# Reading a nanobody interface, edit by edit

The target is an aryl-sulfate sulfotransferase from Alphaproteobacteria, possibly a single domain of it: METAALAPVLDRRPIKRSVTIAGHATSISLEPMFWQGLQALAQEQGRSLASLVAAIDRIRGDNGLPSAIRQVLYARASERSEKRFSALSPIEPGSPPDH

The starting binder is a 119-residue nanobody: QVQLVESGGGLVQAGGSLRLSCAASGIGGIFLGAGWYRQAPGKERELVAGINSGGDSTYYADSVKGRFTISRDNAKNTVYLQMNSLKPEDTAVYYCAARWIIRDLRTYWGQGTQVTVSS

Backbone model:
């Protein structure tokens, strides 16, 4: 059984950093744990932090960019659980619905 | 839109090996994890192996532990299933599934690739 350390009580203050997206400097404020999560996800995918943020920016829809980032990182945390893989429900062969 | 294309299936003798590939196209979102499922005739589809976006968390069904290995090549957006010491019981259609965020988190499926293990 994997033992996870309890997260410390975190500094809730956002940290503002500039990230270049498609040639434009963009200022983003995120709490430190989310910056750490972004860096980890970027490393996992073999891409730069800027490239990852740009990808999130393209898919965020009506969400603000910090909100979209936090939601992506939450989804990542949920998918790292072995129980999550075991709980994946198969769908019928030939999805999507246009079968 | 993410489209998954499986390859590498086929006919193989018992004890042999195959490597399945699942290539993703239409990339524009965030990959979170993938798995391989299989379905034999008359049986329910079952999860065989899974891997998260980091490659540091994997799952294997008891029936394939020690024989199958799931892996991912981040640069190619391709997930592999190395199947060694194949048995007739492994005969099934194998489906790749991936969890991807385009606008929302969804599971995407390939059309399947047949694996047939003869004795």
């Amino acid at each position: 059984m994997e033992t996870a350390a309890l997260a410390p009580v975190l500094d809730r203050r956002p940290i503002k950093r500039s990230v270049t997206i498609a040639g434009h400097a963009t200022s983003i404020s995120l709490e430190p744990m989310f910056w750490q999560g972004l860096q980890a996800l970027a490393q996992e995918q073999g891409r730069s932090l800027a490239s990852l943020v740009a990808a999130i920016d393209r898919i965020r829809g009506d969400n603000g960019l910090p909100s979209a980032i936090r939601q992506v990182l939450y989804a990542r945390a949920s998918e790292r659980s072995e129980k999550r893989f075991s709980a994946l429900s198969p769908i019928e062969p030939g999805s999507p619905p246009d079968h | 839109q993410v489209q998954l294309v499986e390859s590498g299936g086929g006919l193989v003798q018992a004890g042999g090996s195959l490597r399945l590939s699942c290539a993703a196209s239409g990339i524009g979102g965030i990959f979170l994890g993938a798995g391989w499922y299989r379905q034999a005739p008359g049986k329910e589809r079952e999860l065989v192996a899974g891997i998260n976006s980091g490659g540091d968390s994997t799952y294997y069904a008891d029936s394939v532990k020690g024989r199958f290995t799931i892996s991912r090549d981040n640069a190619k957006n391709t997930v592999y299933l190395q199947m060694n010491s194949l048995k007739p019981e492994d005969t099934a259609v194998y489906y790749c599934a991936a969890r991807w965020i385009i606008r929302d988190l969804r599971t995407y499926w390939g059309q399947g690739t047949q694996v047939t293990v003869s004795s």

The site combines a helical surface, bearing the target's E44, I56, V72, E79 and R80, with a long loop that includes its F85. Numbering is sequential along each chain, not an antibody scheme. Nothing here has been assayed: all structures and effects on binding are model predictions. Each variant is compared with the parent sequence, the best design so far.

## L105E

The binder's L105, in CDR3, grazes the target's A75 and E79. The predicted verdict on L105E is neutral for binding. The glutamate lies near the like-charged E79, but any repulsion seems too weak to matter.

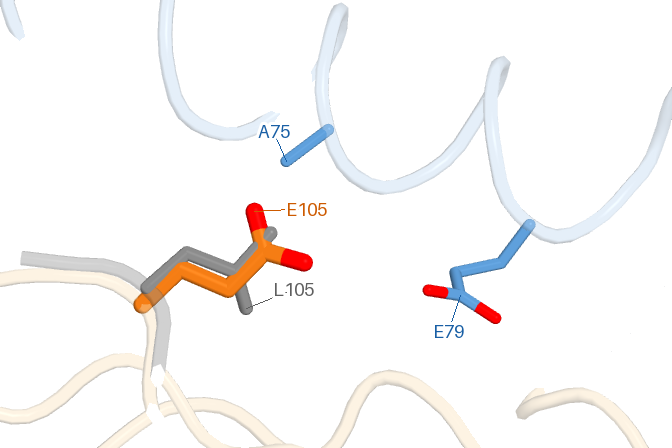
L105E beside the target's A75 and E79, with the old side chain gray, the new one orange and target residues blue. Each close-up shows one of several predicted models, with close polar atoms joined by dashes; the text counts only contacts that most of the models share.

## D56F and I102W

The binder's D56, in CDR2, forms a salt bridge with the target's R80, while its I102, in CDR3, brushes the target's I59. This variant is predicted to bind about equally well. F56 finds no stable partner, while W102 packs against I59, so a loss and a gain may cancel.

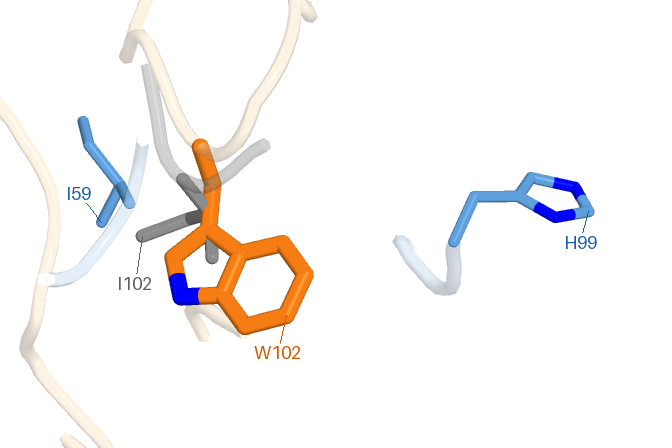
I102W with the target's I59 and H99.

## S53R

In CDR2, the binder's S53 hydrogen-bonds to the target's E44. The S53R variant is expected to bind less avidly than the parent sequence. No reliable pose emerges. Arginine could pair with glutamate, but may be too long for this spot, with the target's R76 and R80 nearby.

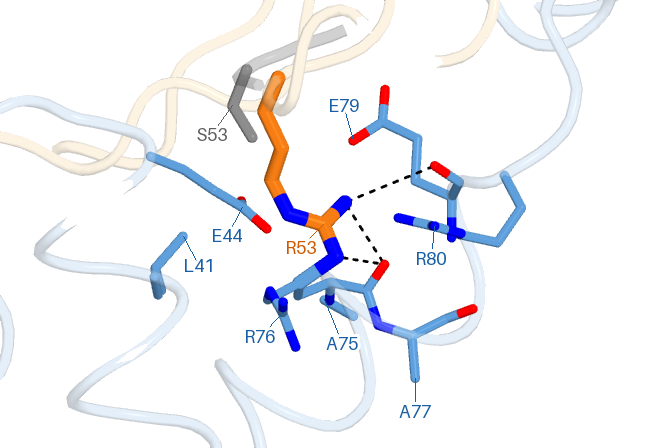
S53R amid the target's E44, R76, E79 and R80.

## I102L

The binder's I102 only skims the target's I59. Bearing I102L, the binder is predicted to bind with essentially unchanged strength. Leucine, equally large and hydrophobic, makes the same faint contact.

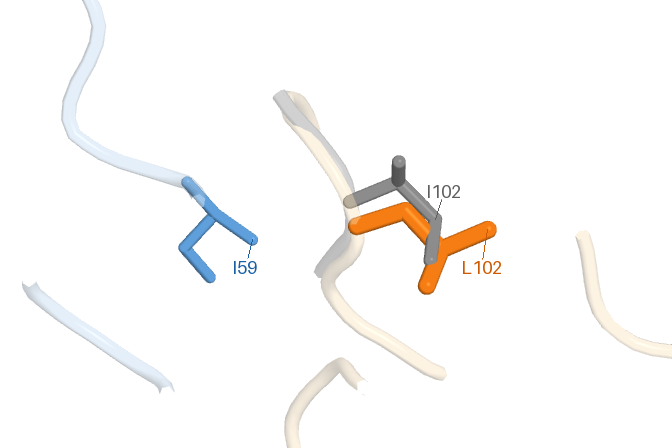
I102L and the target's I59.

## D56Y and Y59F

In CDR2, the binder's D56 pairs with the target's R80, and its Y59 lightly touches the target's F85. The modeled complex suggests that these edits leave binding about the same. Y56 now rests on R80, and F59 on the target's R84. Aromatic rings pack well against arginine, perhaps offsetting the lost salt bridge.

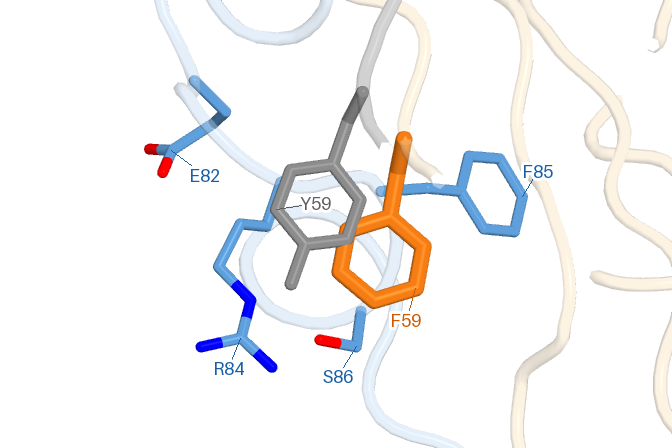
Y59F with the target's R84 and F85.

## G33F

The binder's G33, in CDR1, sits just within reach of the target's F85. G33F is predicted to destabilize binding. The complex has no dependable pose; a ring may not fit where glycine leaves room for the target's loop.

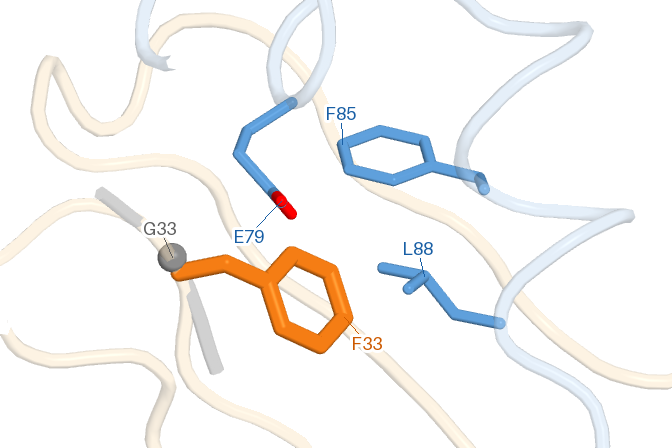
G33F near the target's E79, F85 and L88.

## R99M

The binder's R99, in CDR3, packs against the target's E79 and L88 and forms a salt bridge with E79. The R99M variant is predicted to bind worse. Its placement becomes uncertain. Methionine keeps a long, flexible chain but lacks the charge, suggesting that the ion pair matters.

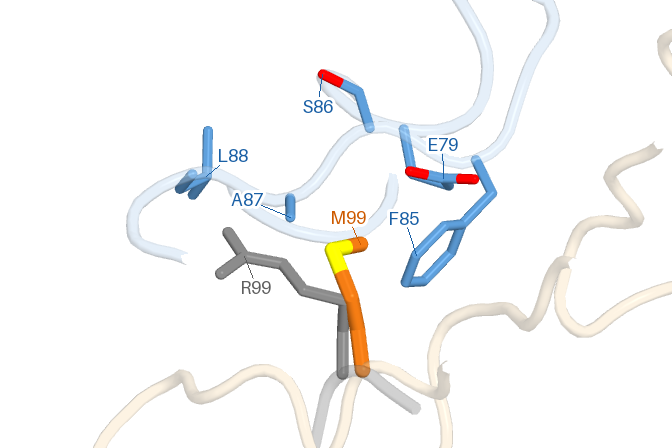
R99M with the target's E79, F85 and L88.

## I30R

In CDR1, the binder's I30 nestles against the target's I56 and V72. The I30R variant is predicted to bind less avidly than the parent sequence. It yields no trustworthy pose, plausibly because a charged group is costly to bury against hydrophobic side chains.

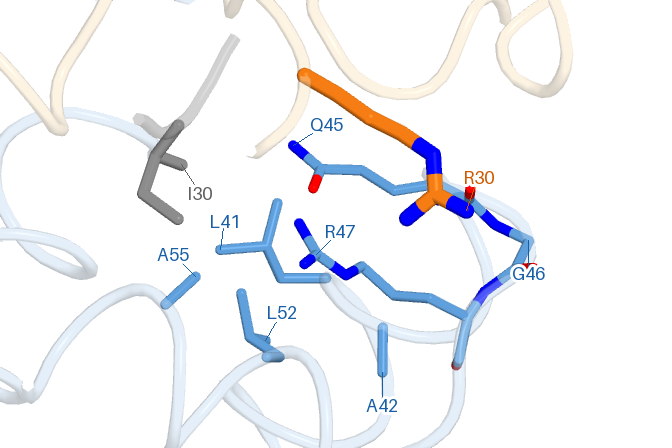
I30R, laid onto the parent sequence's pose, near the target's L41, Q45, L52 and A55.

## I51L and S53H

The binder's I51, in CDR2, grazes the target's F85, and its S53 hydrogen-bonds to the target's E44. Bearing both substitutions, the binder is expected to bind less strongly. The model cannot place it with confidence. As with S53R, bulk at position 53 is a suspect, though I51L may contribute.

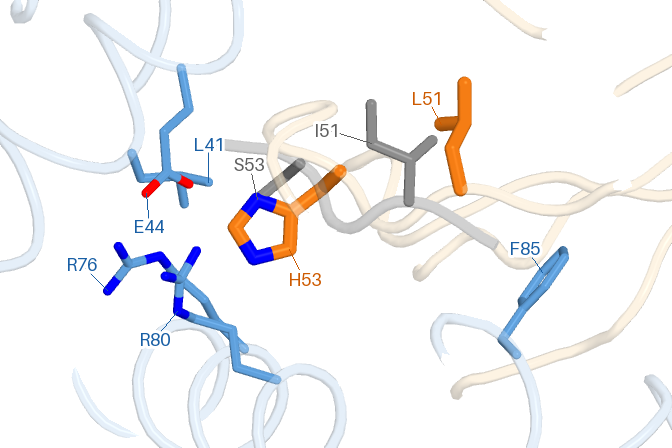
S53H and I51L with the target's E44, R76, R80 and F85.

## S57I and R99K

The binder's S57, in CDR2, brushes the target's R80, while its R99 holds the target's E79 and lies against L88. The modeled complex suggests that this pair tightens binding, and the variant becomes the parent sequence.

I57 packs against R80, whose long hydrocarbon stem suits a nonpolar neighbor. K99 keeps arginine's contacts, including the salt bridge, and adds a hydrogen bond to the backbone of the target's A87. Either edit, or both, could explain the gain.

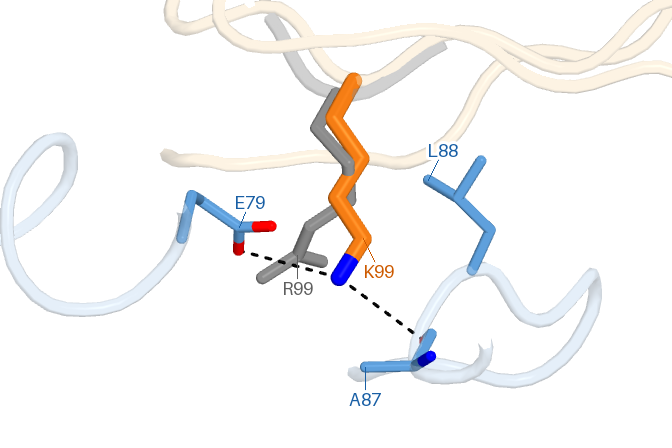
R99K with the target's E79, A87 and L88.

## K99M

The binder's K99 now engages the target's E79, L88 and A87 backbone. The predicted verdict on K99M is strongly destabilizing for binding. Again no reliable pose is found. Methionine can replace neither the salt bridge nor the hydrogen bond, strengthening the case for a positive charge here.

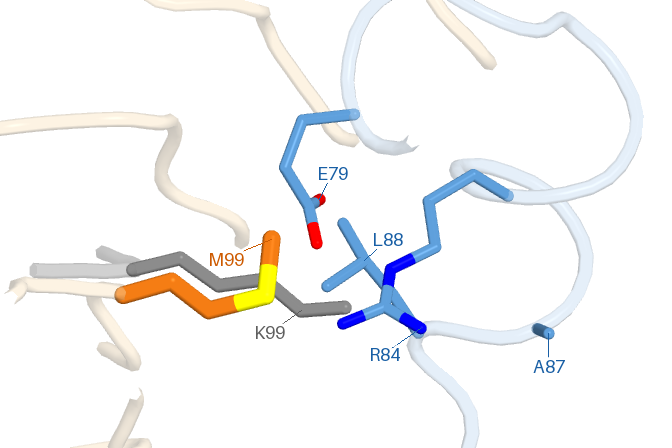
K99M with the target's E79, R84, A87 and L88.

## R106L

In CDR3, the binder's R106 hydrogen-bonds to the backbone of the target's S95. The R106L variant is expected to bind about equally well. Leucine makes no lasting contact, while the binder's T107 gains packing against the target's A87. The lost bond appears dispensable or compensated.

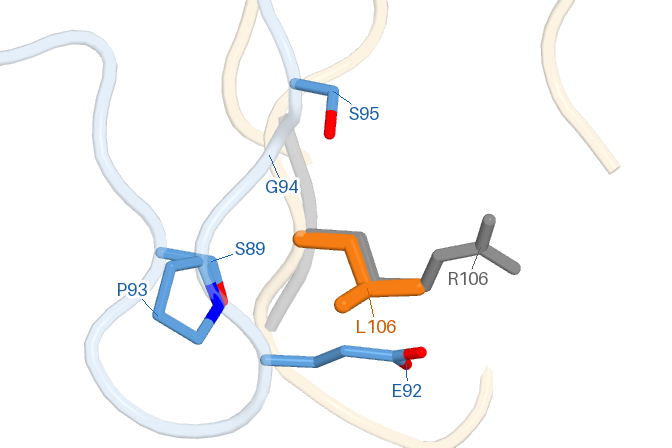
R106L beside the target's E92, P93 and S95.

## G50D and Y59F

The binder's G50, in CDR2, lies at the edge of the target's F85, and its Y59 now packs against and hydrogen-bonds to the target's R84. This variant is predicted to bind far less avidly than the parent sequence.

Its pose is unresolved. A carboxylate crowded against F85 is a plausible cause. Y59F was tolerated earlier alongside D56Y, but here it removes a hydrogen bond, so neither edit can be blamed alone.

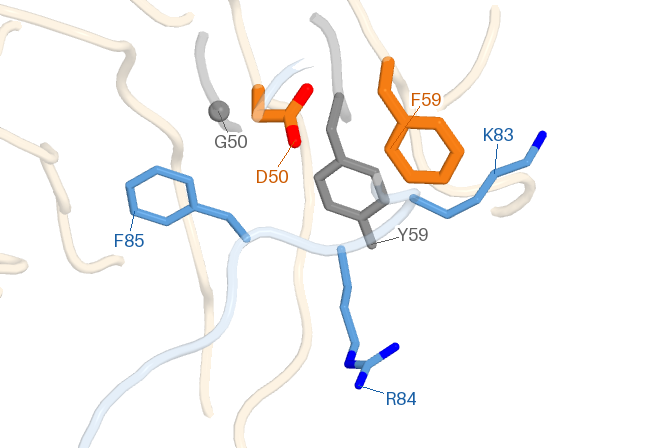
Y59F and G50D with the target's K83, R84 and F85.

## I102V

The binder's I102 still only brushes the target's I59. Bearing I102V, the binder is predicted to bind more strongly, and the edit is carried forward. The smaller valine touches I59 just as lightly, so the contacts do not explain the gain.

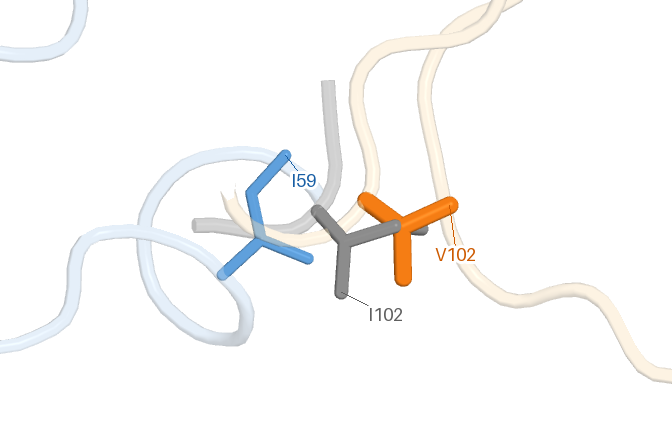
I102V and the target's I59.

## I51R

The binder's I51 makes only glancing contact with the target's F85. The modeled complex suggests that I51R tightens binding, and it joins the parent sequence. Arginine itself hardly meets the target. However, the binder's S53 gains a hydrogen bond to the target's Q45, and its K99 now packs against the target's A87. The effect may be indirect, through the seating of the binding loops.

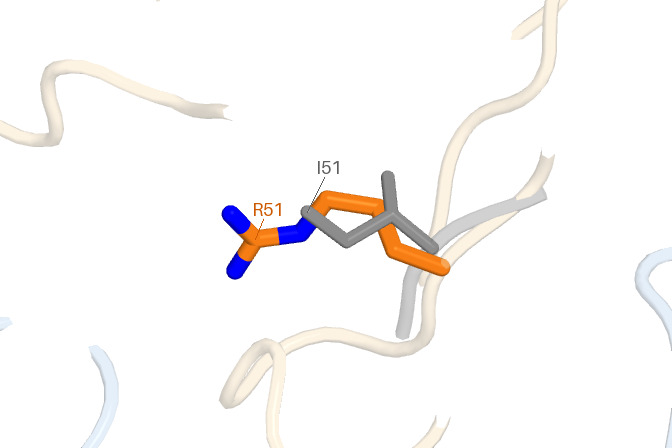
I51R, with no target residue close enough to be drawn.

## F31T and A97Y

The binder's F31, in CDR1, makes a backbone hydrogen bond to the target's Q45, and its A97, in CDR3, packs against the target's F85. Together, the edits are predicted to be strongly destabilizing for binding.

T31 keeps the backbone bond, while Y97 meets the target's P90 instead of F85. The binder's K99 loses its packing against the target's E79 and F85, and its S53 loses the bond to Q45. Tyrosine may displace the target's loop, although losing the F31 ring could also matter.

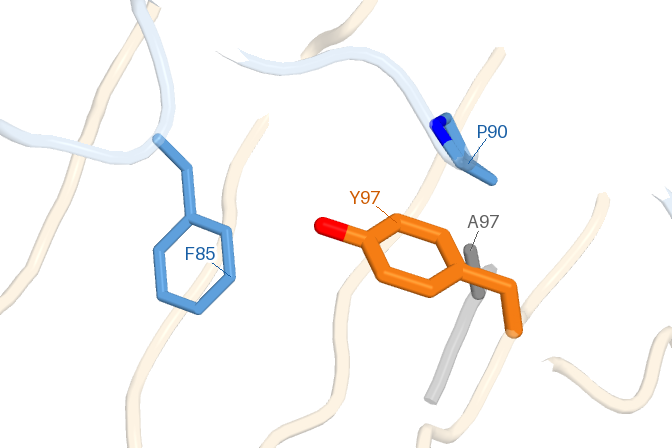
A97Y with the target's F85 and P90.

## K99R and R106Y

The binder's K99 now packs against the target's E79, F85 and A87, pairs with E79 and hydrogen-bonds to the S86 backbone. The binder's R106 forms a salt bridge with the target's E92. This variant is expected to bind worse.

R99 retains the E79 salt bridge but loses the S86 and A87 contacts. Y106 trades E92 for packing against the target's I91, and the binder's T107 loses a hydrogen bond to the A87 backbone. A looser grip on the loop is the likely cause, and either edit could contribute.

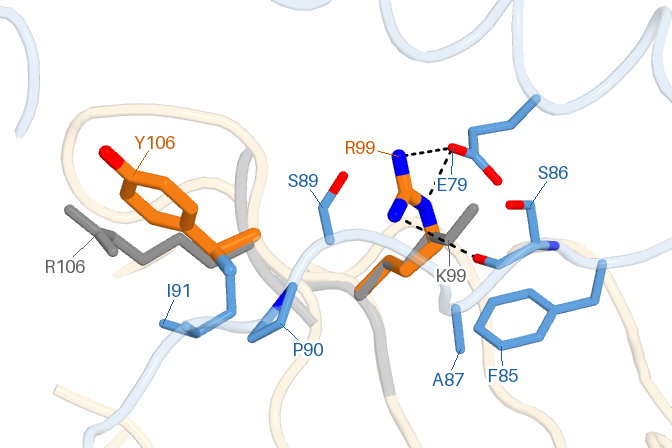
K99R and R106Y with the target's E79, F85, S86, A87 and I91.

## What this target wants

The best design carries I51R, S57I, R99K and I102V: QVQLVESGGGLVQAGGSLRLSCAASGIGGIFLGAGWYRQAPGKERELVAGRNSGGDITYYADSVKGRFTISRDNAKNTVYLQMNSLKPEDTAVYYCAAKWIVRDLRTYWGQGTQVTVSS

It is predicted to bind far better than the start, with moderate confidence in the interface.

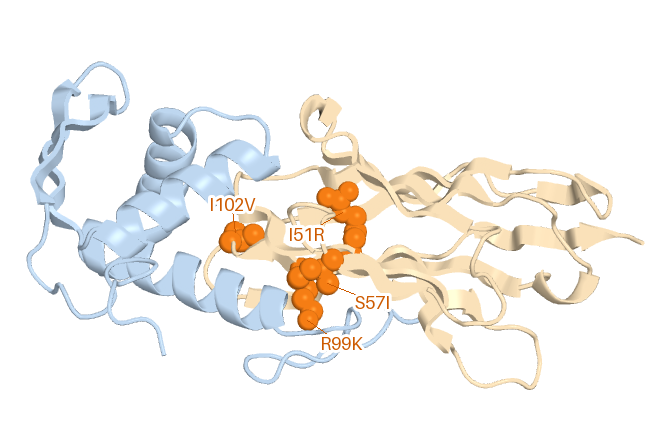
The final complex, with the target pale blue, the binder pale orange and side chains that differ from the start as orange spheres.

Along the helices, the predictions favor a positive charge at binder position 99, facing the target's E79. Lysine there also bonds to the loop backbone, though its advantage over arginine is never isolated. They favor a hydrophobic residue at binder position 30, finally against the target's A55 and I56, and a small hydrogen-bonding one at 53, facing its E44 and Q45. The binder's D56 and I57 meet the target's R80, and its Y59 meets R84.

The target's loop rests on the binder's framework residues Y37, R45, L47 and W109, which no variant tests. Near the target's F85, small residues appear favored at binder positions 33, 50 and 97, although only 33 is edited alone. Arginine at 51 and valine at 102 are favored despite little direct contact.

The predictions disfavor removing the charge at binder position 99, adding one at 30, enlarging 53 or crowding the target's F85.